# Side-chain swaps in a minibinder against a Halieaceae ricin B lectin domain protein

A phenylalanine in a loop near the N-terminus marked one end of the site on this target, a ricin B lectin domain-containing protein from Halieaceae. The starting design, an 89-residue minibinder, gathered several side chains around that ring and lay along the helix that follows it. All structures and outcomes described here came from calculation, not measurement.

Target sequence: MMKRIFFVSAMYLAFTAPAQAVEFNTDALKSMQEEGHKIVAESQGARSYKASNGECLDFKGNGLLLAKCNDKKNSQNWTMDDKQRLVANNGRCIGGSNLQECSNAKAQKWTHDGQQRLISNARKCLQPQGNPPESGARVVAGNCSKSDHLVWK

Starting binder: SEAERRLERAERAIRFHEELIEALEEGAPEEEIEELERQAAEAMEAIMELLRENGVDVEFPPVPPGSPPDMYRRQLDLIRRFAEMLAAQ

Predicted starting complex, target first:
């Protein structure tokens, strides 16, 4: 290539162009990251449970509550173990309306049913207080119904 | 080139995940599966290193050892989409 080239792009000396920086689509990569964390959590048998207001089942101390969903927050990762118990990341189990030391109590045995409710063997449904629930609502074991606020996705 | 080297990291991750899925479904010996699990995890770490080298704060954690083949298939789909992004450069 000769320097009589019209463009000042005549910086096309015999040099190969420098390695072009990869143009990363950050929004696409962040979406793929969210999918990747979900795959890893499901591989470990853990998952989140999303209430009708779009918030996720969480805990603080022994209390259950809704909180803004965050795939990186371990307190929102729940394992259904081989004894049908919902185990928090600290190894405690949902029993009735709170976290307890894991046992064989009927109140610690849960089924995620065809209507996506969490029903215990004590015949109670895990549900946020309020219908519709407010942000940060407490979660309790209450009477089962077909209400949408009992749905966990 | 640098672009080819970046694509090679994604392609290695694809190959190890494909091999691992095949080994799991064919019931390969435990030692073979454990080595492929290690290699798949290392390939994912190489992808995360590539992203950090380029200032991208995004994580692609490896699927944990002992996972069923369907989890590795879902991860493989993500890696293939990432490889396509690199190849389009």

Every swap was made in the binder, and each variant was compared with its parent, the best design up to that point.

(1) F60H/F82W changed two binder phenylalanines. Phe60 had rested against target Leu29, Met32 and Gln33, and Phe82 against target Phe24 and Leu29. The variant was a poorer predicted binder and was dropped. It could not be placed reliably on the target. Histidine may have been too polar for this greasy patch, or tryptophan too large.

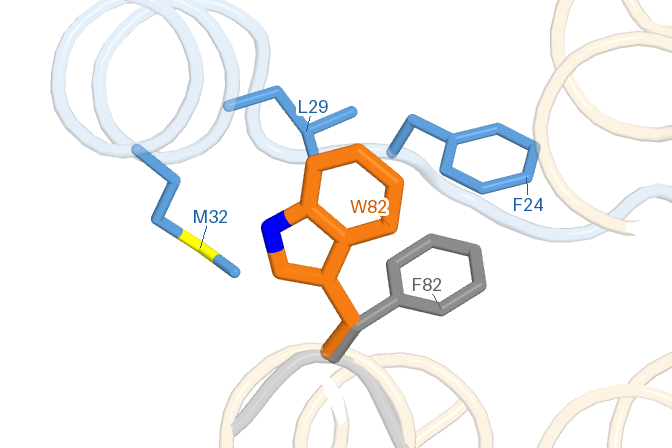
F82W beside target Phe24, Leu29 and Met32, overlaid on the parent's pose, with the old side chain gray, the new one orange and target residues blue. Each close-up shows one of several predicted models, with close polar atoms joined by dashes; a bond that most other predictions lack is treated as absent in the text.

(2) L50V/F60M/L86E replaced Leu50, which had no lasting target contact, Phe60 again, and Leu86, which lay against target Phe24. The calculation disfavored the combination and gave no dependable binding mode. A carboxylate beside Phe24 would probably be costly to bury, and flexible methionine may have substituted poorly for a flat ring.

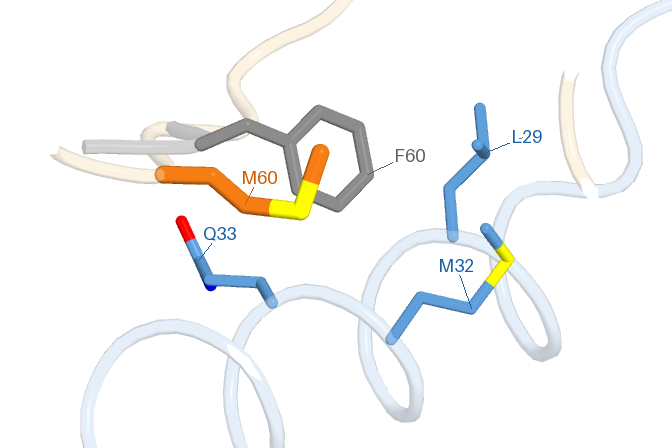
F60M near target Leu29, Met32 and Gln33, overlaid on the parent's pose.

(3) G27N/M71L altered Gly27, a loop residue without steady contact, and Met71, which touched target Ile39 and Ser43. The pair was predicted to be beneficial, and this variant became the parent. Asn27 hydrogen-bonded to target Asn90, while Leu71 kept methionine's partners and added Glu42. Elsewhere, binder Pro69 settled against target Asn90 and Gly91, and binder Glu37 bonded to target Asn74. The gain may have come from this wider footprint, though neither swap was tested alone.

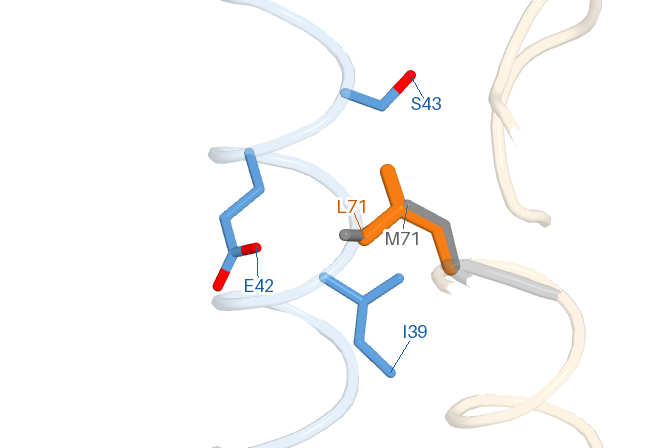
M71L with target Ile39, Glu42 and Ser43, the old binder overlaid on the new pose.

(4) L24V/V63L shortened binder Leu24, which touched target Asn89, and lengthened Val63, which grazed target Ile39. These swaps were expected to hurt and were not kept. Leu63 packed against Ile39 and Val40, but Val24 had no steady partner. Binder Pro64 also left target Val40, and the hydrogen bonds to target Ser43 and Asn74 disappeared. The larger leucine may have made its contacts at its neighbors' expense.

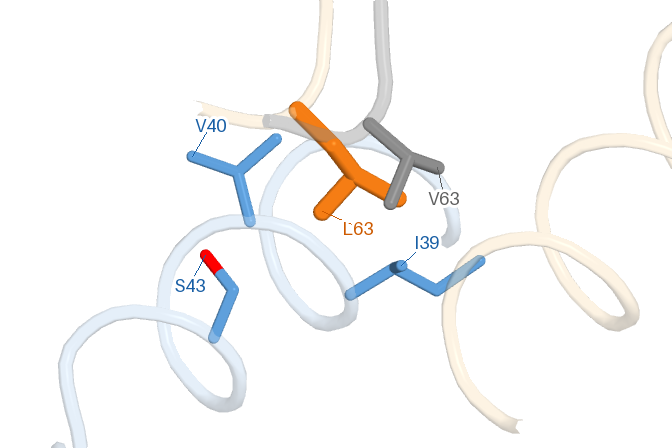
V63L beside target Ile39, Val40 and Ser43.

(5) E30V/F82H/Q89R replaced Glu30, which lay against target Lys73, and Phe82, on target Phe24 and Leu29. It also replaced Gln89, which touched target Val22 and Glu23 and bonded to the latter's backbone. The result was a much poorer predicted binder, with no trustworthy pose, and was discarded. A polar imidazole on the hydrophobic patch was a plausible cause, although the other swaps may have contributed.

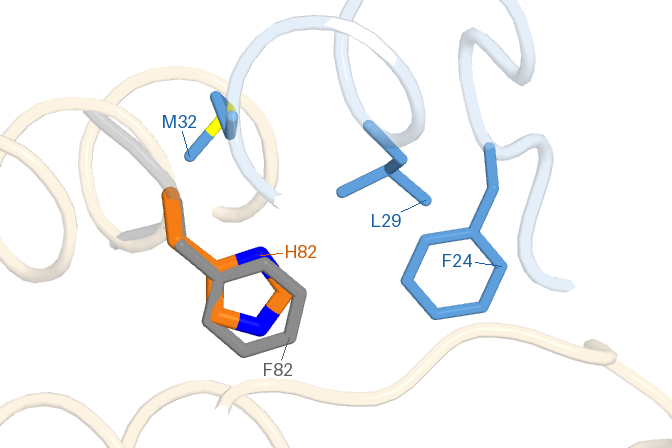
F82H near target Phe24, Leu29 and Met32, overlaid on the parent's pose.

(6) E2V/E34A/L71Q changed Glu2, which had no steady partner, Glu34, which brushed target Lys72, and Leu71, on target Ile39, Glu42 and Ser43. The variant was expected to be a weaker binder, so the parent stood. Val2 and Ala34 made no lasting contact. Gln71 exchanged leucine's packing for hydrogen bonds to Ser43 and the Ile39 backbone, while binder Ser67 and Glu37 lost their bonds. New polar contacts apparently did not repay the loss of nonpolar packing.

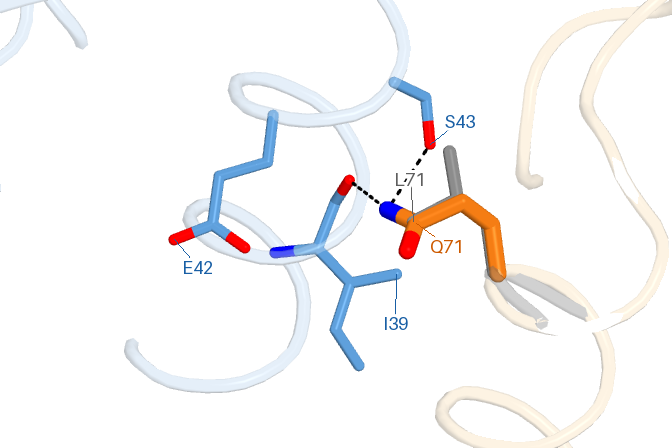
L71Q with target Ile39, Glu42 and Ser43, the old binder overlaid on the new pose.

(7) H17L/N54Y/P68S involved His17, without steady contact, Asn54, against target Val22 and Phe24, and Pro68, which skimmed target Thr79 and Val87 through Asn89. The calculation strongly disfavored this set, and it was abandoned. No convincing complex emerged. Tyrosine may have crowded the Phe24 region, or removing proline may have loosened the binder's loop.

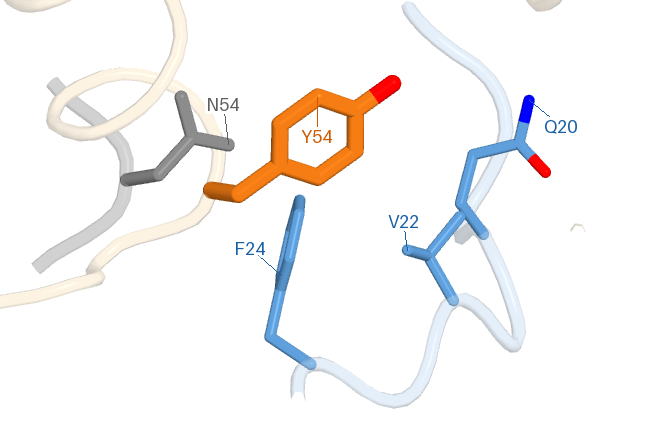
N54Y beside target Gln20, Val22 and Phe24.

(8) N54F/E59Y/F82H changed Asn54 and Phe82, both touching target Phe24, and Glu59, whose backbone bonded to target Gln33. The swaps were predicted to be highly deleterious and were rejected. The binder's placement was again uncertain. A backbone bond needs no particular side chain, so suspicion fell more readily on the two swaps around Phe24, which echoed variants 5 and 7.

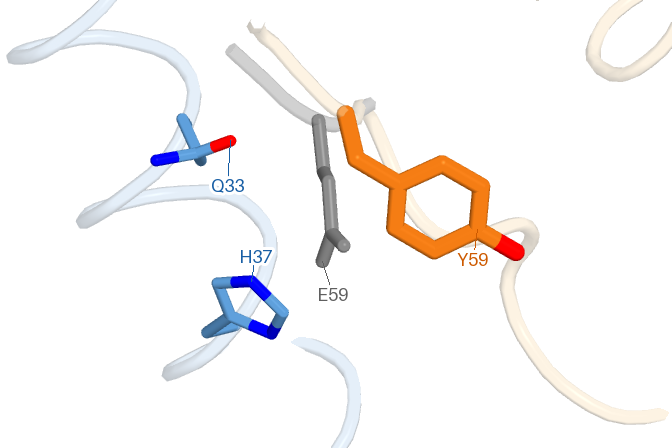
E59Y beside target Gln33 and His37.

(9) R6L/L78I replaced Arg6, on target Val22, and Leu78, on target Met32 and Glu35. The pair was predicted to be neutral, and the parent was retained. Ile78 kept the same partners. Leu6 reached Phe24 as well as Val22, but binder Asn54 lost Phe24 and binder Gln89 lost Val22. Packing seemed to have been redistributed without net gain.

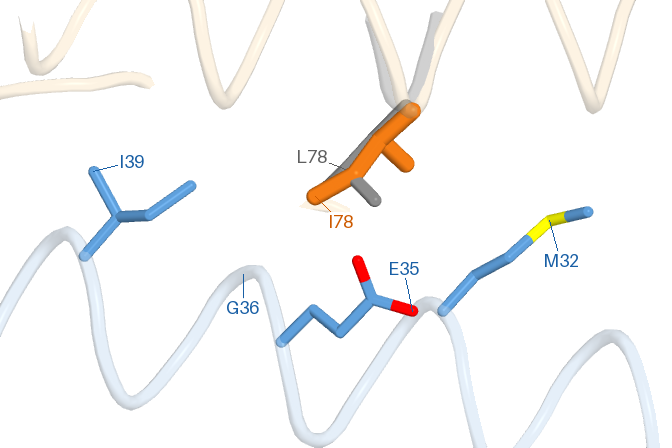
L78I with target Met32, Glu35, Gly36 and Ile39.

(10) D70Y/L78Y altered Asp70, which had no steady contact, and Leu78, on target Met32 and Glu35. This variant was a better predicted binder and became the parent. Tyr70 hydrogen-bonded to target Glu42 and Thr79, packed against Thr79, Val87, Asn90 and Gly91, and made a backbone bond with Asn89. Tyr78 extended its position's reach to target Gly36 and Ile39. Binder Glu30 gained a salt bridge to target Lys72 and binder Glu59 a bond to target His37, while Pro69 and Glu37 lost contacts. Tyr70 plausibly helped by linking the target's helix to its neighboring strands, but its effect was not isolated.

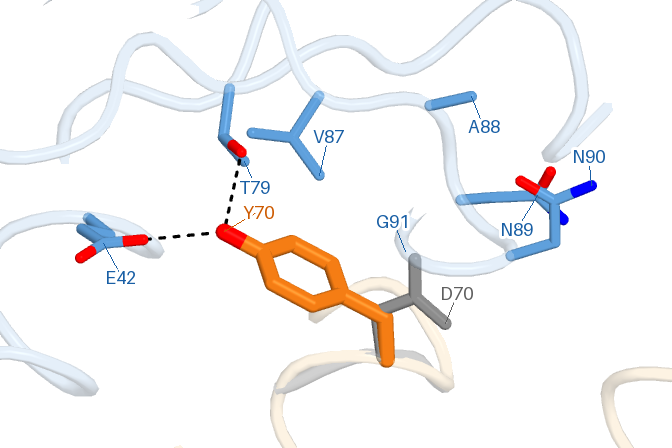
D70Y among target Glu42, Thr79 and Val87 through Gly91, the old binder overlaid on the new pose.

(11) N27E/E59H/L71A changed Asn27, by then without a steady partner, Glu59, bonded to target Gln33 and His37, and Leu71, on target Ile39, Glu42 and Ser43. The combination was expected to hurt badly and was set aside. No reliable pose was found. Alanine probably left a gap against the target helix, and the Glu59 carboxylate may also have been missed.

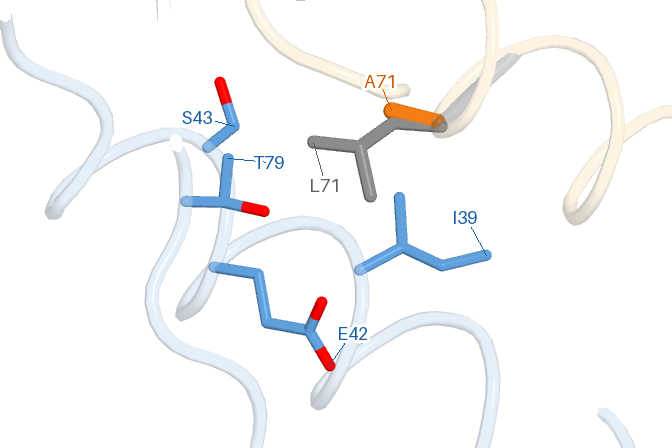
L71A near target Ile39, Glu42, Ser43 and Thr79, overlaid on the parent's pose.

(12) L71I/Y78F made conservative changes to Leu71, on target Ile39, Glu42 and Ser43, and Tyr78, on target Met32, Glu35, Gly36 and Ile39. A far weaker binder was expected, and the parent remained. Ile71 kept leucine's partners, but Phe78 touched only Met32, and the links to target Lys72 and His37 were lost. A poorly seated ring or isoleucine's different branching may have shifted the helix, though the contacts did not fully explain so large a drop.

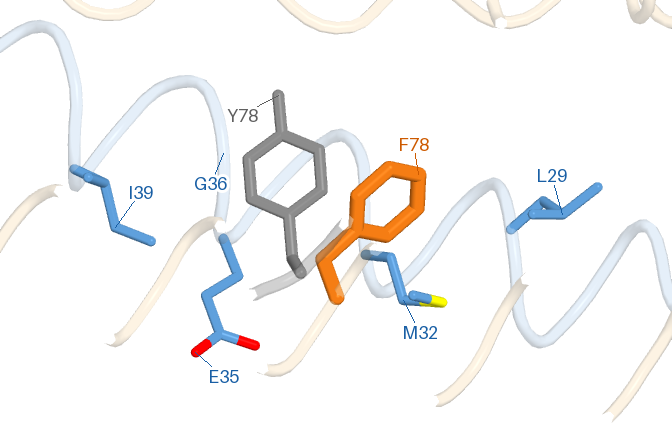
Y78F with target Leu29, Met32, Glu35, Gly36 and Ile39.

(13) V58T/F60E/Q89H replaced Val58, on target Leu29 and Gln33, Phe60, on target Met32 and Gln33, and Gln89, on target Val22 and Glu23. The variant was heavily disfavored by the calculation and was dropped. It had no well-defined binding mode. Putting a hydroxyl and a charge into the binder's nonpolar loop probably spoiled its packing around Leu29 and Met32.

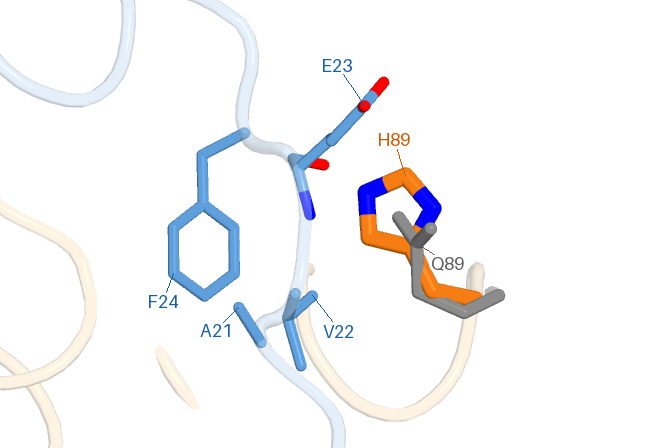
Q89H beside target Ala21, Val22, Glu23 and Phe24.

(14) E30D/Q75M/Y78I changed Glu30, salt-bridged to target Lys72, Gln75, which grazed target Ile39, and Tyr78, which spanned target Met32 to Ile39. The calculation favored this variant, making it the new parent. Met75 packed on Ile39, while Ile78 covered only Met32 and Glu35. Asp30 merely brushed target Lys72 and Asn74, and binder Glu59 left target His37, but binder Asn27 and Phe60 regained target Asn90 and Leu29, respectively. Methionine may have taken over covering Ile39. The tyrosine at 78 and the Lys72 and His37 links all appeared dispensable here.

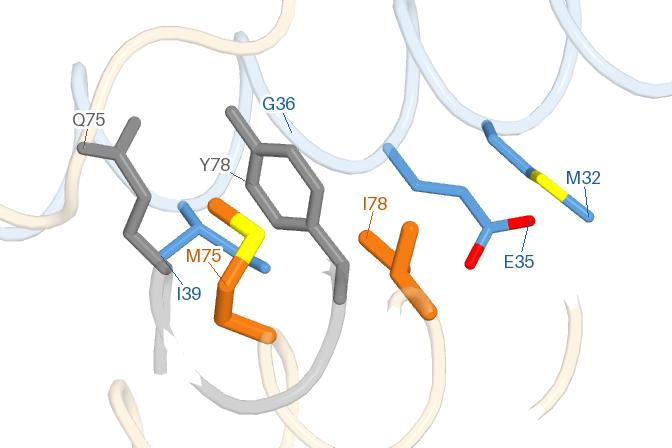
Y78I and Q75M with target Met32, Glu35, Gly36 and Ile39.

(15) V58F/E59H/P68D altered Val58, on target Leu29, Lys30 and Gln33, Glu59, backbone-bonded to Gln33, and Pro68, on target Thr79, Val87 and Asn89. The set was predicted to be severely deleterious and was not carried forward. Its position on the target was unresolved. Phenylalanine may have overfilled valine's space, or aspartate may have cost the loop both rigidity and nonpolar contact.

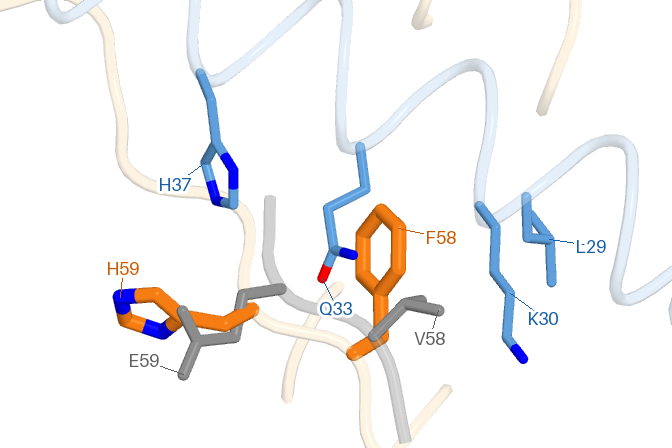
V58F and E59H near target Leu29, Lys30, Gln33 and His37, overlaid on the parent's pose.

(16) S67A/P69A/M85Q replaced Ser67, bonded to target Ser43, Pro69, on target Asn90 and Gly91, and Met85, on target Phe24 and Leu29. The variant was expected to be a stronger binder and became the parent. Ala67 only grazed Ser43, but Ala69 formed a backbone bond with target Asn89, perhaps because alanine has the amide hydrogen that proline lacks. Gln85 bonded to the backbone of target Asn25, and binder Asp30 bonded to target Asn74. These bonds at the rim may have outweighed the lost packing.

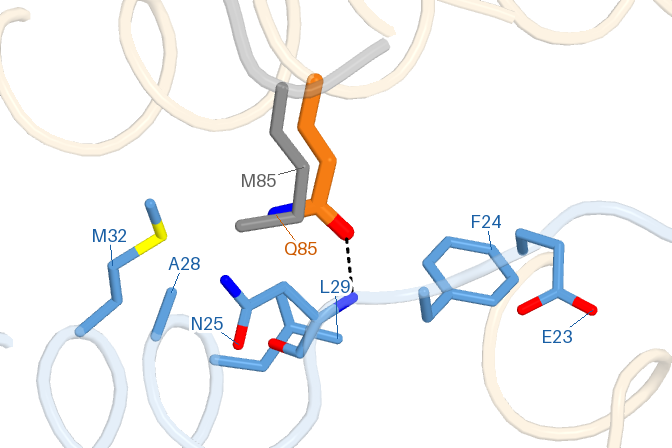
M85Q beside target Glu23, Phe24, Asn25, Ala28, Leu29 and Met32.

(17) L24H/A69S/Y70F changed binder Leu24, which skimmed target Asn89 and Asn90, Ala69, backbone-bonded to Asn89, and Tyr70, which bonded to target Glu42 and lay against it and Val87. This was a much poorer predicted binder and was rejected. His24 bonded to Asn89, and Ser69 added a bond to the Asn90 backbone. Phe70, however, packed on Thr79 and Val87 without engaging Glu42, and binder Asn27 lost its bond to Asn90. The missing tyrosine hydroxyl was a likely cause, though not one tested alone.

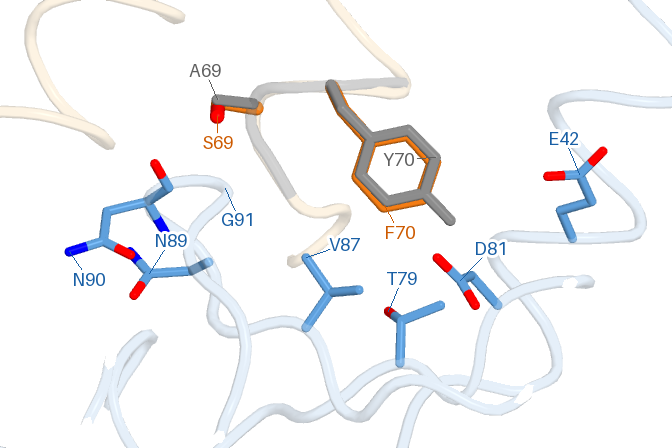
Y70F and A69S near target Glu42, Thr79, Asp81, Val87 and Asn89 through Gly91.

The best design overall was variant 16, a far better predicted binder than the starting design, with a confidently modelled interface. It carried G27N/E30D/S67A/P69A/D70Y/M71L/Q75M/L78I/M85Q.

Final binder: SEAERRLERAERAIRFHEELIEALEENAPDEEIEELERQAAEAMEAIMELLRENGVDVEFPPVPPGAPAYLYRRMLDIIRRFAEQLAAQ

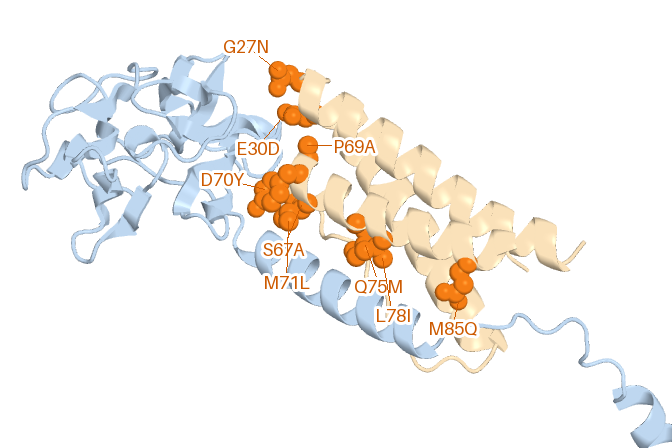
The final complex, with the target pale blue, the binder pale orange and side chains differing from the start as orange spheres.

The predictions favored a hydrophobic cover over target Phe24, Leu29 and Met32, supplied by binder Leu51, Val56, Val58, Phe60, Phe82 and Leu86. Farther along the target helix, they favored leucine at binder position 71 and methionine at 75 against Ile39, while position 78 accepted leucine, isoleucine or tyrosine. Tyrosine suited position 70, offering a ring to target Val87 and a hydroxyl to Glu42. Binder Arg74 and Arg81 paired with target Glu42 and Glu35. At the rim, the favored design used binder Asn27, Asp30, Gln85 and Gln89 to hydrogen-bond to target Asn90, Asn74, Asn25 and Glu23, respectively, with backbone bonds from positions 59 and 69 to target Gln33 and Asn89.

Because swaps came in groups, the cautions were provisional. The calculations disfavored every variant that replaced binder Phe60, Phe82, Glu59 or Pro68, put a ring at 54 or 58, or changed Leu71 to glutamine, alanine or isoleucine. Overall, they favored keeping the center nonpolar and closely fitted, and placing polar groups where they met a partner at its edges.